# Mutating an antibody Fv against a DUF5678 domain-containing protein

The target is a DUF5678 domain-containing protein.

Target sequence: MTVKEKIERLKREKTTHSTEELDRLGWARYEEIKQELEAKHHGEYVVIEVDSGDYFVGKTAEEAFQQAEKIHPDKAFCLIRVGYKAVHKLKRHDPRICD

Starting Fv, with VH and VL each numbered sequentially: VH: DVQLQESGPSLVKPSQTLSLTCSVTGDSLRRLNLSWIRKFPGNRLEYMGFVHYSGNTYYNPSLKSRISITRDTSKNQYYLDLNSVTTEDTATYYCANLFGSYWGQGTLVTVSA VL: DIVLTQSPATLSVTPGNSVSLSCRASQSVSEFLHWYQQKSHESPRLLIKYASFLQSGIPSRFSGSGSGTDFTLSINSVETEDFGMYFCQQSRQLPRTFGGGTKLEIK

The two are predicted to dock like this:
């Protein structure tokens, strides 16, 4: 199996959740950790991996995403700005990052 | 896949410190949000605390003065220290990620003179 | 701390029959209630997260329902591999707390 074929297989595995499931699970996880995050990291970004429940905080969305992808290279994520109801999109067409 | 395994002594004397290690394998250098949970005789489970990947910790208030959870990211190991143990600390000790989708096998620690 | 009360403490069932296990919280935990199975000589295994979301790899005969204070784990057509302990856990408030467990055993 080539590296490219491995990447394509892993992309299929990373998209096992619908967008609605990713949003639901990501926001449920955020609600669990919300009090600590909002007290210490308001206005920063959190990236959540919904299968493990792991989360990664960064001053920018790119910093949070890079930490998450290093640990979970094959997973989809939910990106949330701490203290805000709506996520700010970093990339227009990444289906693995929730709104 | 991530695998967790607890290790340490099976017998500890009262007033001593119980020290356990959780070794993480499967994906080297991963920084888990890692929890310690114990199961007492009689099937009661207690969530002891966790260490966040950033190094921040949470400890159950029932244990706060006695518990320390630390890590060595270069070794992919996580540590539980419980000071001043009594026979009531006899339990099976588990490490797990925060959601509990990965659990170690558990290690029985008996506190006895 | 939020107290979770599981009932019954022991549930005897003939394989093939269906059962329901109850978990009641001392105050609302919204949907932040999770179910674990622990078989003899094994580590706990996550079955259901957030009241009703089936964990990957868990058989579809397991399902969860409820919100607030009253939660149910259902097992349709119990199999011999399902016998063991079942625990609920809440994550609404730190510390996370567990119920006292329900032992599912062969009748």
């Amino acid at each position: 199996m080539t590296v490219k074929e491995k990447i394509e297989r892993l992309k299929r595995e990373k998209t096992t959740h619908s967008t609605e499931e990713l949003d639901r699970l990501g926001w449920a996880r955020y609600e669990e950790i919300k009090q600590e995050l909002e007290a210490k990291h308001h206005g920063e970004y959190v990236v959540i991996e919904v299968d493990s429940g792991d989360y990664f905080v960064g001053k920018t969305a790119e910093e949070a995403f890079q930490q998450a992808e290093k640990i979970h290279p094959d997973k989809a994520f939910c990106l949330i700005r701490v203290g805000y109801k709506a996520v700010h999109k970093l990339k227009r067409h990444d289906p693995r990052i929730c709104d | 896949d991530v695998q967790l395994q607890e290790s340490g002594p099976s017998l500890v004397k009262p007033s001593q410190t119980l020290s356990l290690t959780c070794s993480v394998t499967g994906d080297s250098l991963r920084r888990l949000n890692l929890s310690w949970i114990r199961k007492f005789p009689g099937n009661r489970l207690e969530y002891m605390g966790f260490v966040h990947y950033s190094g921040n910790t949470y400890y159950n208030p029932s244990l706060k003065s006695r518990i320390s959870i630390t890590r060595d990211t270069s070794k992919n190991q996580y540590y539980l220290d419980l000071n001043s143990v009594t026979t009531e600390d006899t339990a099976t000790y588990y490490c797990a990620n925060l959601f509990g989708s990965y659990w170690g096998q558990g290690t029985l620690v008996t506190v006895s003179a | 701390d939020i107290v979770l009360t599981q009932s019954p403490a022991t549930l005897s069932v003939t394989p093939g029959n269906s059962v329901s296990l109850s978990c009641r919280a001392s105050q609302s935990v919204s949907e932040f209630l999770h179910w674990y199975q622990q078989k003899s000589h094994e580590s706990p295994r996550l079955l259901i997260k957030y009241a009703s979301f089936l964990q990957s790899g868990i058989p579809s005969r397991f399902s969860g329902s409820g919100s607030g204070t009253d939660f149910t784990l259902s097992i349709n057509s119990v199999e011999t591999e399902d016998f063991g302990m079942y625990f609920c856990q809440q994550s609404r408030q730190l510390p996370r707390t567990f119920g006292g467990g329900t032992k599912l055993e062969i009748k």

All structures and binding outcomes described here are computed predictions, not measurements.

## Round 1: VL R92N

The starting design serves as the first reference. Its VL Arg92, in CDR-L3, forms a salt bridge with target Glu31. Replacing it with asparagine is expected to hurt, and the mutation is dropped. The variant cannot be placed reliably on the target, plausibly because a short, neutral amide offers neither the reach nor the charge of arginine.

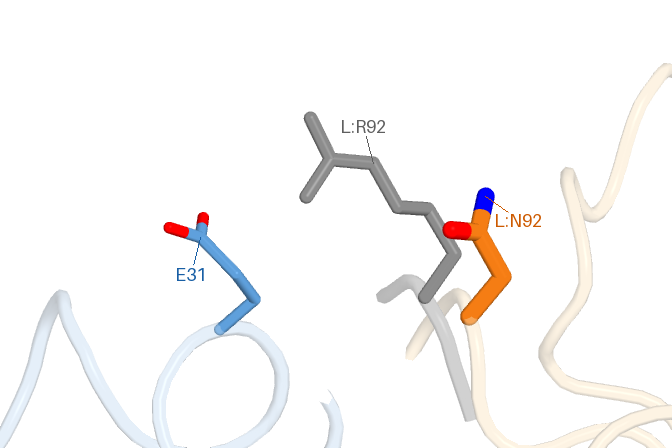
VL R92N beside target Glu31, with the old side chain in gray, the new one in orange and the target in blue. In every panel, a dashed line is a polar contact in that particular model; a bond that most other predictions lack is treated as absent in the text.

## Round 2: VH H52Y

VH His52, in CDR-H2, rests against target Tyr55. With tyrosine in its place the modelled interaction gets stronger, and this design becomes the reference.

The Fv shifts, and the new ring lies against target Glu36. VH Asp27 and Leu29 now touch target Ile71, and the leucine also reaches target Lys70. VH Arg30 lets go of Ile71, while VH Asn33 loses its hydrogen bond to target Asp54. The gain may come from the new seating as much as from the larger ring itself.

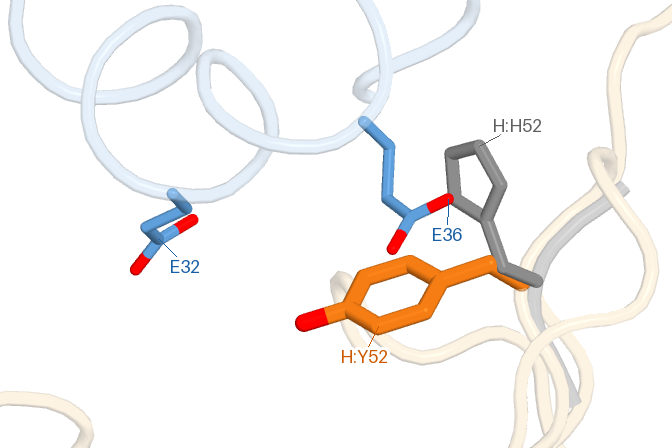
VH H52Y with target Glu32 and Glu36.

## Round 3: VH S101T

In CDR-H3, VH Ser101 touches target Ser52 and hydrogen-bonds to its backbone. Threonine here is expected to help, so the reference becomes VH H52Y/S101T.

Threonine keeps the same contacts. Elsewhere, VL Phe32 gains packing with target Glu32, and VL Tyr50 with target Arg29, while VH Phe99 stops packing against target Ser52 and VL Lys49 loses a hydrogen bond to the backbone of target Val50. The added methyl group may steady the loop while preserving the hydroxyl.

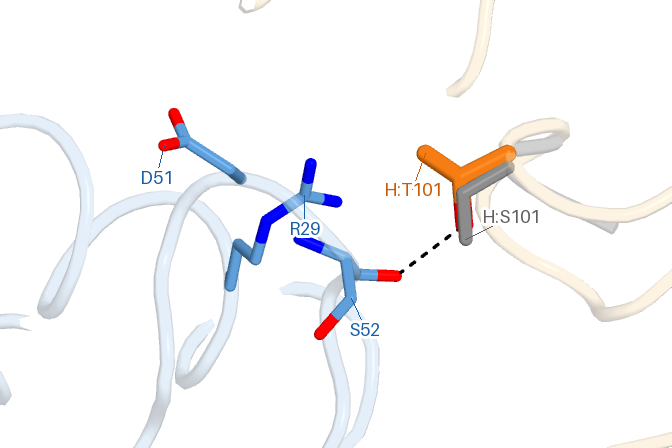
VH S101T with target Arg29, Asp51 and Ser52.

## Round 4: VH N33I

VH Asn33, in CDR-H1, now leans on target Tyr55 and hydrogen-bonds to it. Mutation to isoleucine weakens the modelled interaction and is not kept. Isoleucine contacts target Ile33 and Tyr55 without the hydrogen bond. VL Lys49 regains its bond to target Val50, but VL Phe32 leaves target Glu32. The lost polar contact, an awkward fit of the β-branched side chain, or both could be responsible.

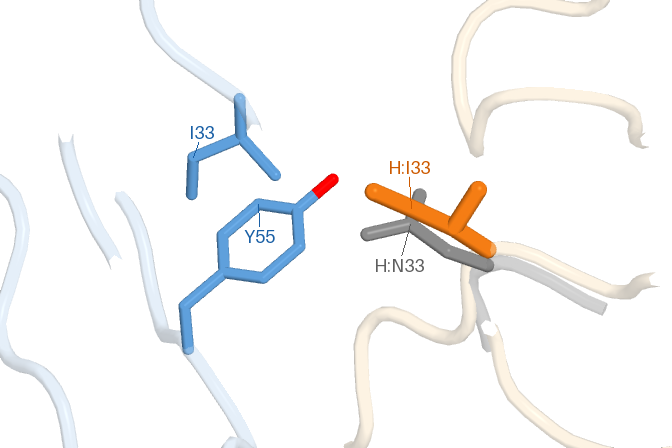
VH N33I with target Ile33 and Tyr55.

## Round 5: VL Y50Q

VL Tyr50, in CDR-L2, lies along a target helix, covering Leu25, Ala28, Arg29 and Glu32 and hydrogen-bonding to the glutamate. Glutamine is expected to hurt badly, and the reference stands. No dependable binding mode emerges. Glutamine can form hydrogen bonds, but it probably cannot replace a broad ring that spans successive helical turns.

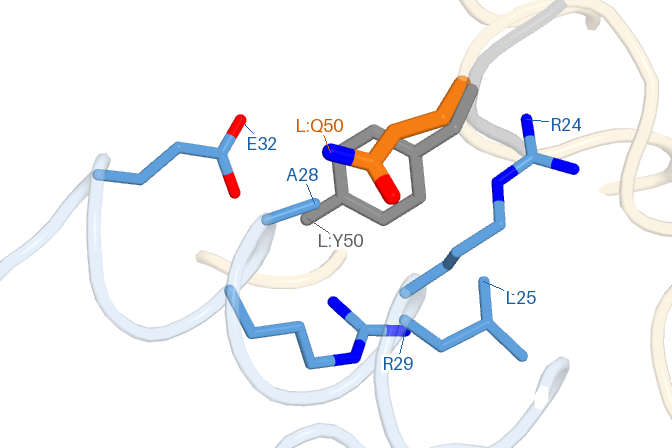
VL Y50Q with target Arg24, Leu25, Ala28, Arg29 and Glu32.

## Round 6: VL F53R

In the same loop, VL Phe53 sits against target Glu21, Arg24 and Leu25. With arginine there, the modelled interaction gets much weaker, so phenylalanine stays. The variant's position on the target is uncertain. Although arginine might pair with Glu21, it would also bring positive charge near Arg24 and remove a nonpolar ring from Leu25.

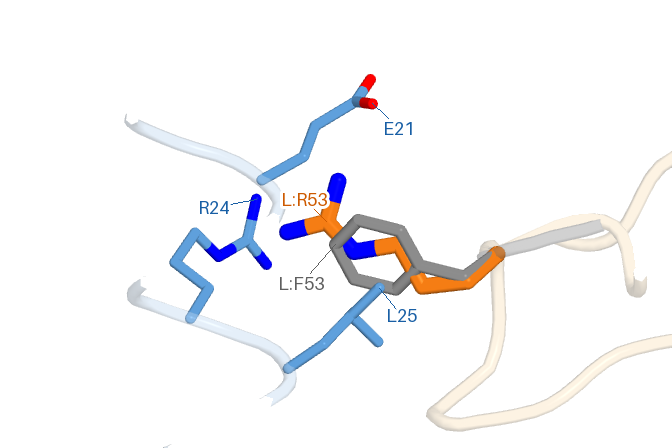
VL F53R with target Glu21, Arg24 and Leu25.

## Round 7: VL S91R

VL Ser91, in CDR-L3, hydrogen-bonds to target Glu32. Arginine leaves predicted binding about where it was and is not adopted. It packs against Glu32 and forms a salt bridge with it. VH Phe99 and VL Lys49 recover their contacts with target Ser52 and Val50, while VL Tyr50 loses target Arg29. The cost of confining and desolvating a long, charged side chain may cancel the benefit of the ion pair.

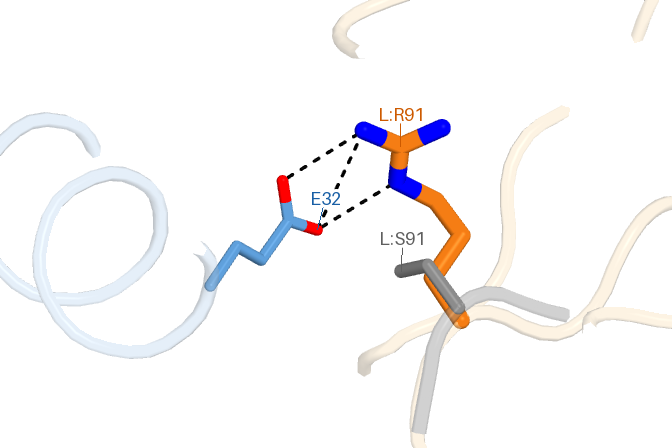
VL S91R with target Glu32.

## Round 8: VL F53M

VL Phe53, which covers target Glu21, Arg24 and Leu25, is now exchanged for methionine. This mutation is expected to hurt severely and is discarded. The prediction settles on no trustworthy arrangement. Since a neutral, hydrophobic replacement fares poorly just as arginine does, charge alone is an unlikely explanation. The site appears to favor a flat, rigid aromatic ring.

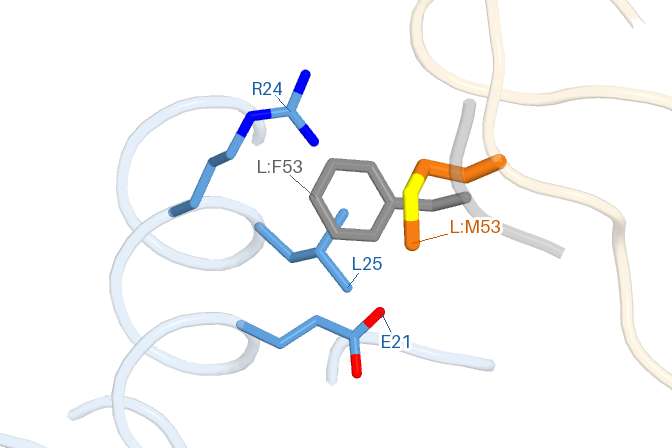
VL F53M with target Glu21, Arg24 and Leu25.

## Round 9: VH N33L

Leucine replaces VH Asn33, the packing and hydrogen-bonding partner of target Tyr55. The modelled interaction is essentially unchanged, and the reference keeps asparagine. Like isoleucine, leucine touches target Ile33 and Tyr55, and VH Tyr53 adds packing with target Val57. Both replacements give up the hydrogen bond, so the penalty in round 4 more likely reflects the shape of isoleucine.

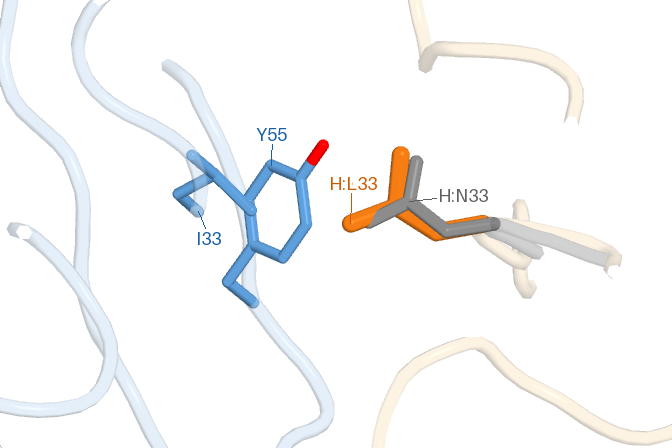
VH N33L with target Ile33 and Tyr55.

## Round 10: VL E31Y

VL Glu31, in CDR-L1, makes a salt bridge with target Arg24. Tyrosine is expected to make little difference and is not carried forward. Its ring settles on target Ala28, while VH Tyr53 gains packing with target Val57, and VL Ser91 with target Glu32. The added packing seems roughly to repay the lost salt bridge.

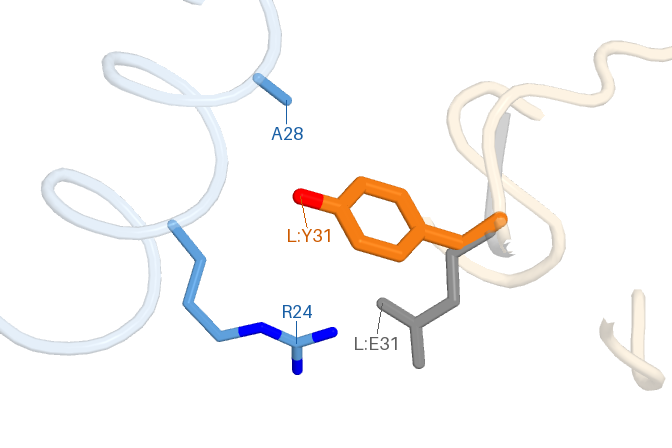
VL E31Y with target Arg24 and Ala28.

## Round 11: VL Q55R

VL Gln55, in CDR-L2, hydrogen-bonds to the backbone of target Asp51. On mutation to arginine the modelled interaction gets weaker, leaving the reference in place. Despite the nearby acid, arginine finds no lasting partner. VL Lys49 loses its salt bridge to Asp51 and its contact with target Leu25, and VH Tyr102 stops packing against target Asp54. An extra positive charge may disturb a site that the lysine already serves.

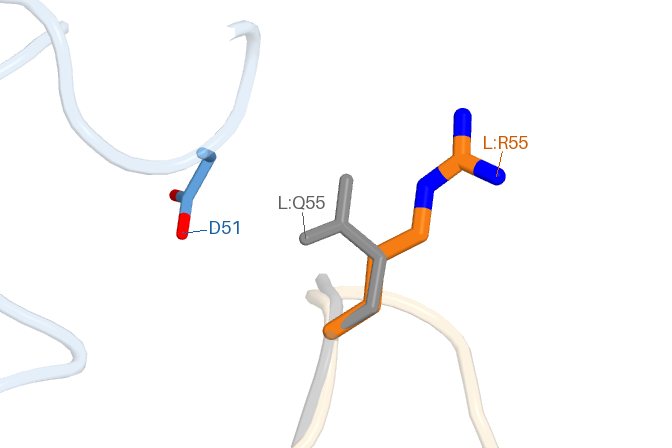
VL Q55R with target Asp51.

## Round 12: VH Y102I

VH Tyr102, in CDR-H3, contacts target Ser52 and Asp54 and hydrogen-bonds to the aspartate. Isoleucine is expected to hurt greatly, so tyrosine is retained. The variant has no convincing docked position. A shorter aliphatic side chain presumably supplies neither the ring surface nor the hydroxyl that suits this polar patch.

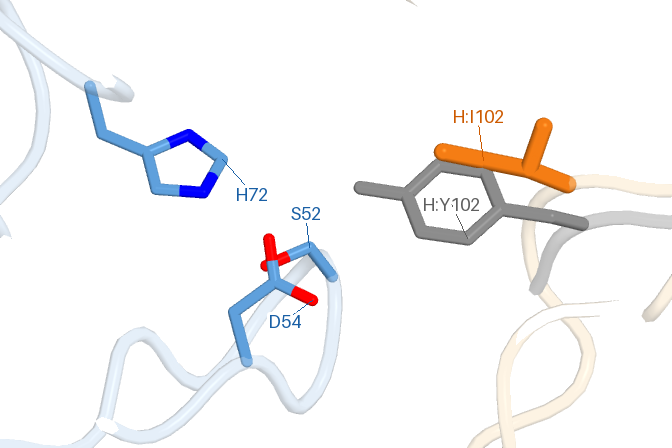
VH Y102I with target Ser52, Asp54 and His72.

## Round 13: VL H34N

VL His34, in CDR-L1, only grazes target Glu32. Asparagine makes the modelled interaction far weaker and is rejected. It holds no steady contact with the target, and elsewhere VH Asn56 loses its hydrogen bond to target Glu36, VH Tyr102 its packing with target Asp54, and VL Lys49 its packing with target Leu25. The histidine's own contact does not explain so large an effect; it may support the neighboring loops.

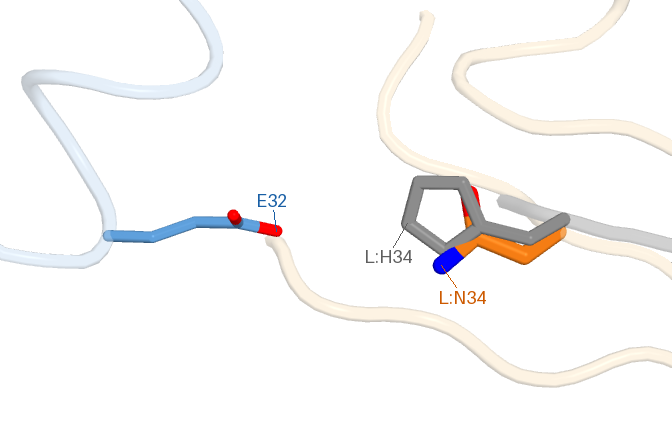
VL H34N with target Glu32.

## Round 14: VL K49L

The framework residue VL Lys49 touches target Leu25 and forms a salt bridge with target Asp51, while lying near the like charge of target Arg29. A large loss of binding is predicted with leucine, and the reference is unchanged. No reliable complex is obtained. Pairing with Asp51 probably matters more than relief from any repulsion by Arg29.

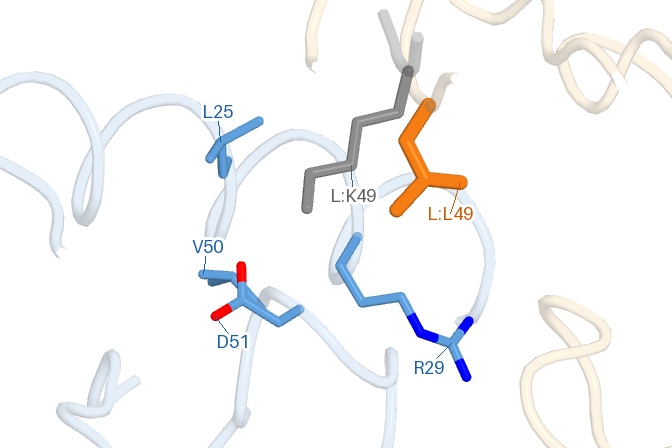
VL K49L with target Leu25, Arg29, Val50 and Asp51.

## Round 15: VH L98Y

VH Leu98, in CDR-H3, makes only glancing contact with target Ile33. With tyrosine the modelled interaction gets much stronger, and VH H52Y/S101T/L98Y becomes the reference.

The ring fits against target Arg29, Glu32 and Gly53, and the tyrosine hydrogen-bonds to Glu32. VH Asn33 switches its hydrogen bond from target Tyr55 to Arg29. VH Tyr53 gains a hydrogen bond from its backbone to target Tyr55 and packing with target Phe56, while VH Arg30 parts from target Asp54. Tyrosine probably fills underused space between helix and strand, with a polar tip suited to the glutamate.

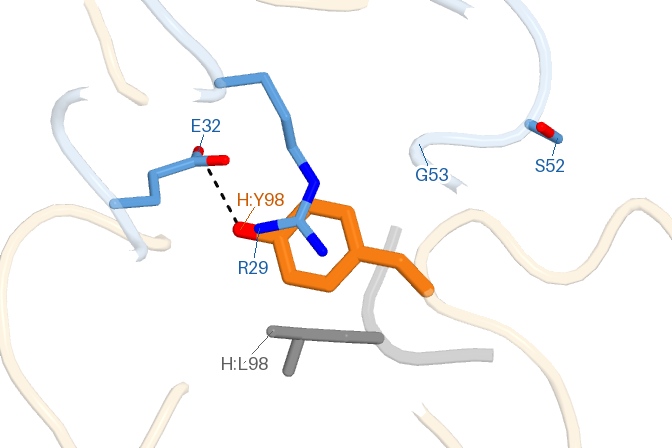
VH L98Y with target Arg29, Glu32, Ser52 and Gly53.

## Round 16: VH F99N

The adjacent VH Phe99 lies over target Ser52 and Gly53 and shares a backbone-to-backbone hydrogen bond with the serine. Asparagine is expected to hurt sharply and is set aside. The variant cannot be positioned with confidence. Although the backbone bond needs no particular side chain, the ring's packing may be what holds the loop in place to form it.

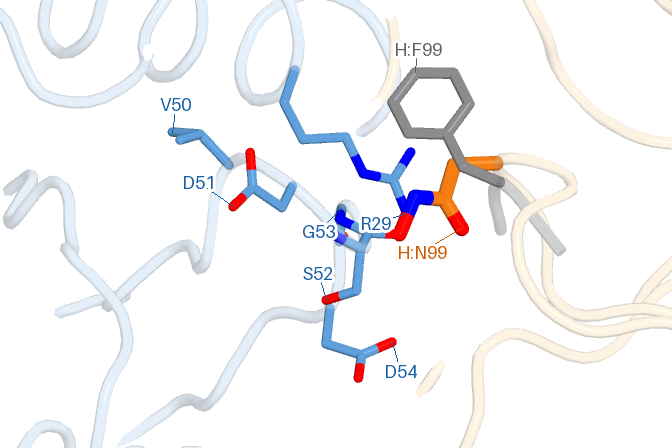
VH F99N with target Arg29 and Val50 through Asp54.

## Round 17: VH L29F

VH Leu29, in CDR-H1, rests on target Ile71. Phenylalanine is expected neither to help nor to hurt, so leucine remains. The ring touches the same isoleucine, and no other contacts change. Either hydrophobic side chain seems sufficient here.

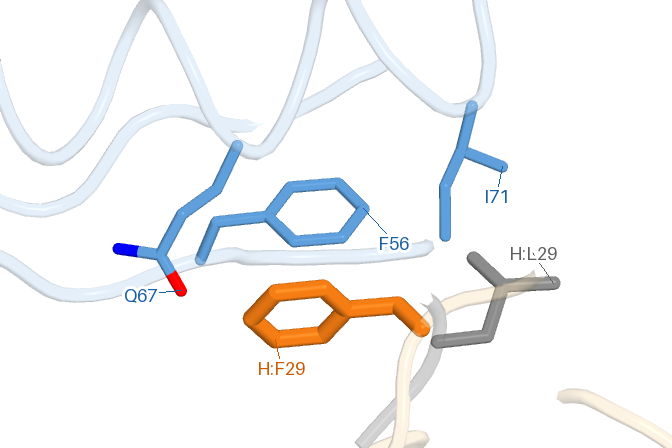
VH L29F with target Phe56, Gln67 and Ile71.

## Round 18: VL F32W

VL Phe32, in CDR-L1, covers target Ala28, Glu31 and Glu32. The modelled interaction holds about level with tryptophan, which is not adopted. The indole keeps this packing and adds a hydrogen bond to the backbone of Ala28, while VH Asn56 gains packing with target Glu36. Phenylalanine may already provide most of what this surface rewards.

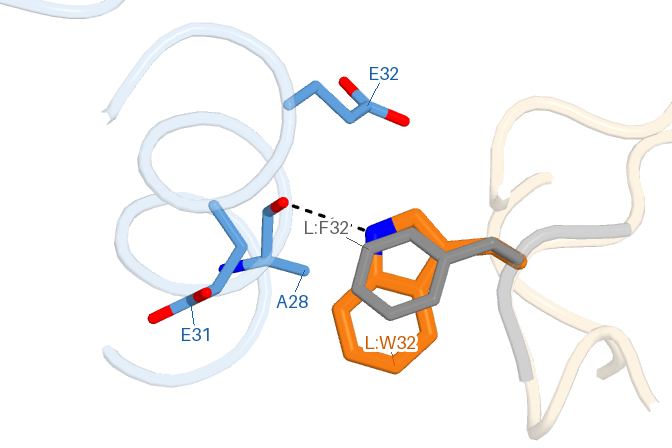
VL F32W with target Ala28, Glu31 and Glu32.

## The resulting design

The best design is VH H52Y/S101T/L98Y with the original VL. It is predicted to bind much more strongly than the starting Fv, and its interface is modelled with confidence.

Final sequence: VH: DVQLQESGPSLVKPSQTLSLTCSVTGDSLRRLNLSWIRKFPGNRLEYMGFVYYSGNTYYNPSLKSRISITRDTSKNQYYLDLNSVTTEDTATYYCANYFGTYWGQGTLVTVSA VL: DIVLTQSPATLSVTPGNSVSLSCRASQSVSEFLHWYQQKSHESPRLLIKYASFLQSGIPSRFSGSGSGTDFTLSINSVETEDFGMYFCQQSRQLPRTFGGGTKLEIK

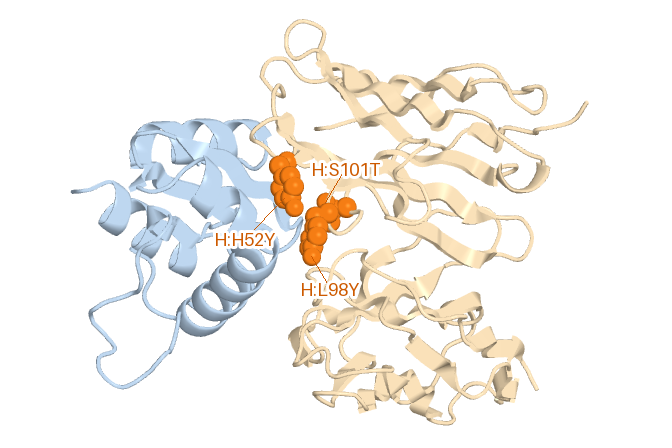
The whole final complex, with the target in pale blue, the Fv in pale orange and the side chains that differ from the start as orange spheres.

## What this target wants from a binder

The predictions favor aromatic side chains on two neighboring target surfaces. The helix from Glu21 to Glu36 takes rings at VL 32, 50 and 53 and a tyrosine at VH 52. The stretch from Ser52 to Asp54 takes VH Phe99 and Tyr102, with threonine preferred to serine at VH 101. VH Tyr98 links the two surfaces and brings the largest predicted gain. VH Tyr53, never varied, extends the interface along target Tyr55 to Val57.

The target's acids are best met by well-placed polar partners: VH Tyr98 and VL Tyr50 for Glu32, VH Tyr102 for Asp54, and VL Lys49 and Gln55 for Asp51. VL His34 and Arg92 also appear worth keeping, although neither is among the final design's main contacts.

The predictions argue against nonaromatic replacements at VL 50 and 53 or VH 99 and 102, against removing the charge at VL 49 or adding one at VL 55, and against isoleucine at VH 33. They tolerate leucine at VH 33 and the larger side chains tried at VH 29 and VL 31, 32 and 91, but extra bulk or contacts there bring no expected gain.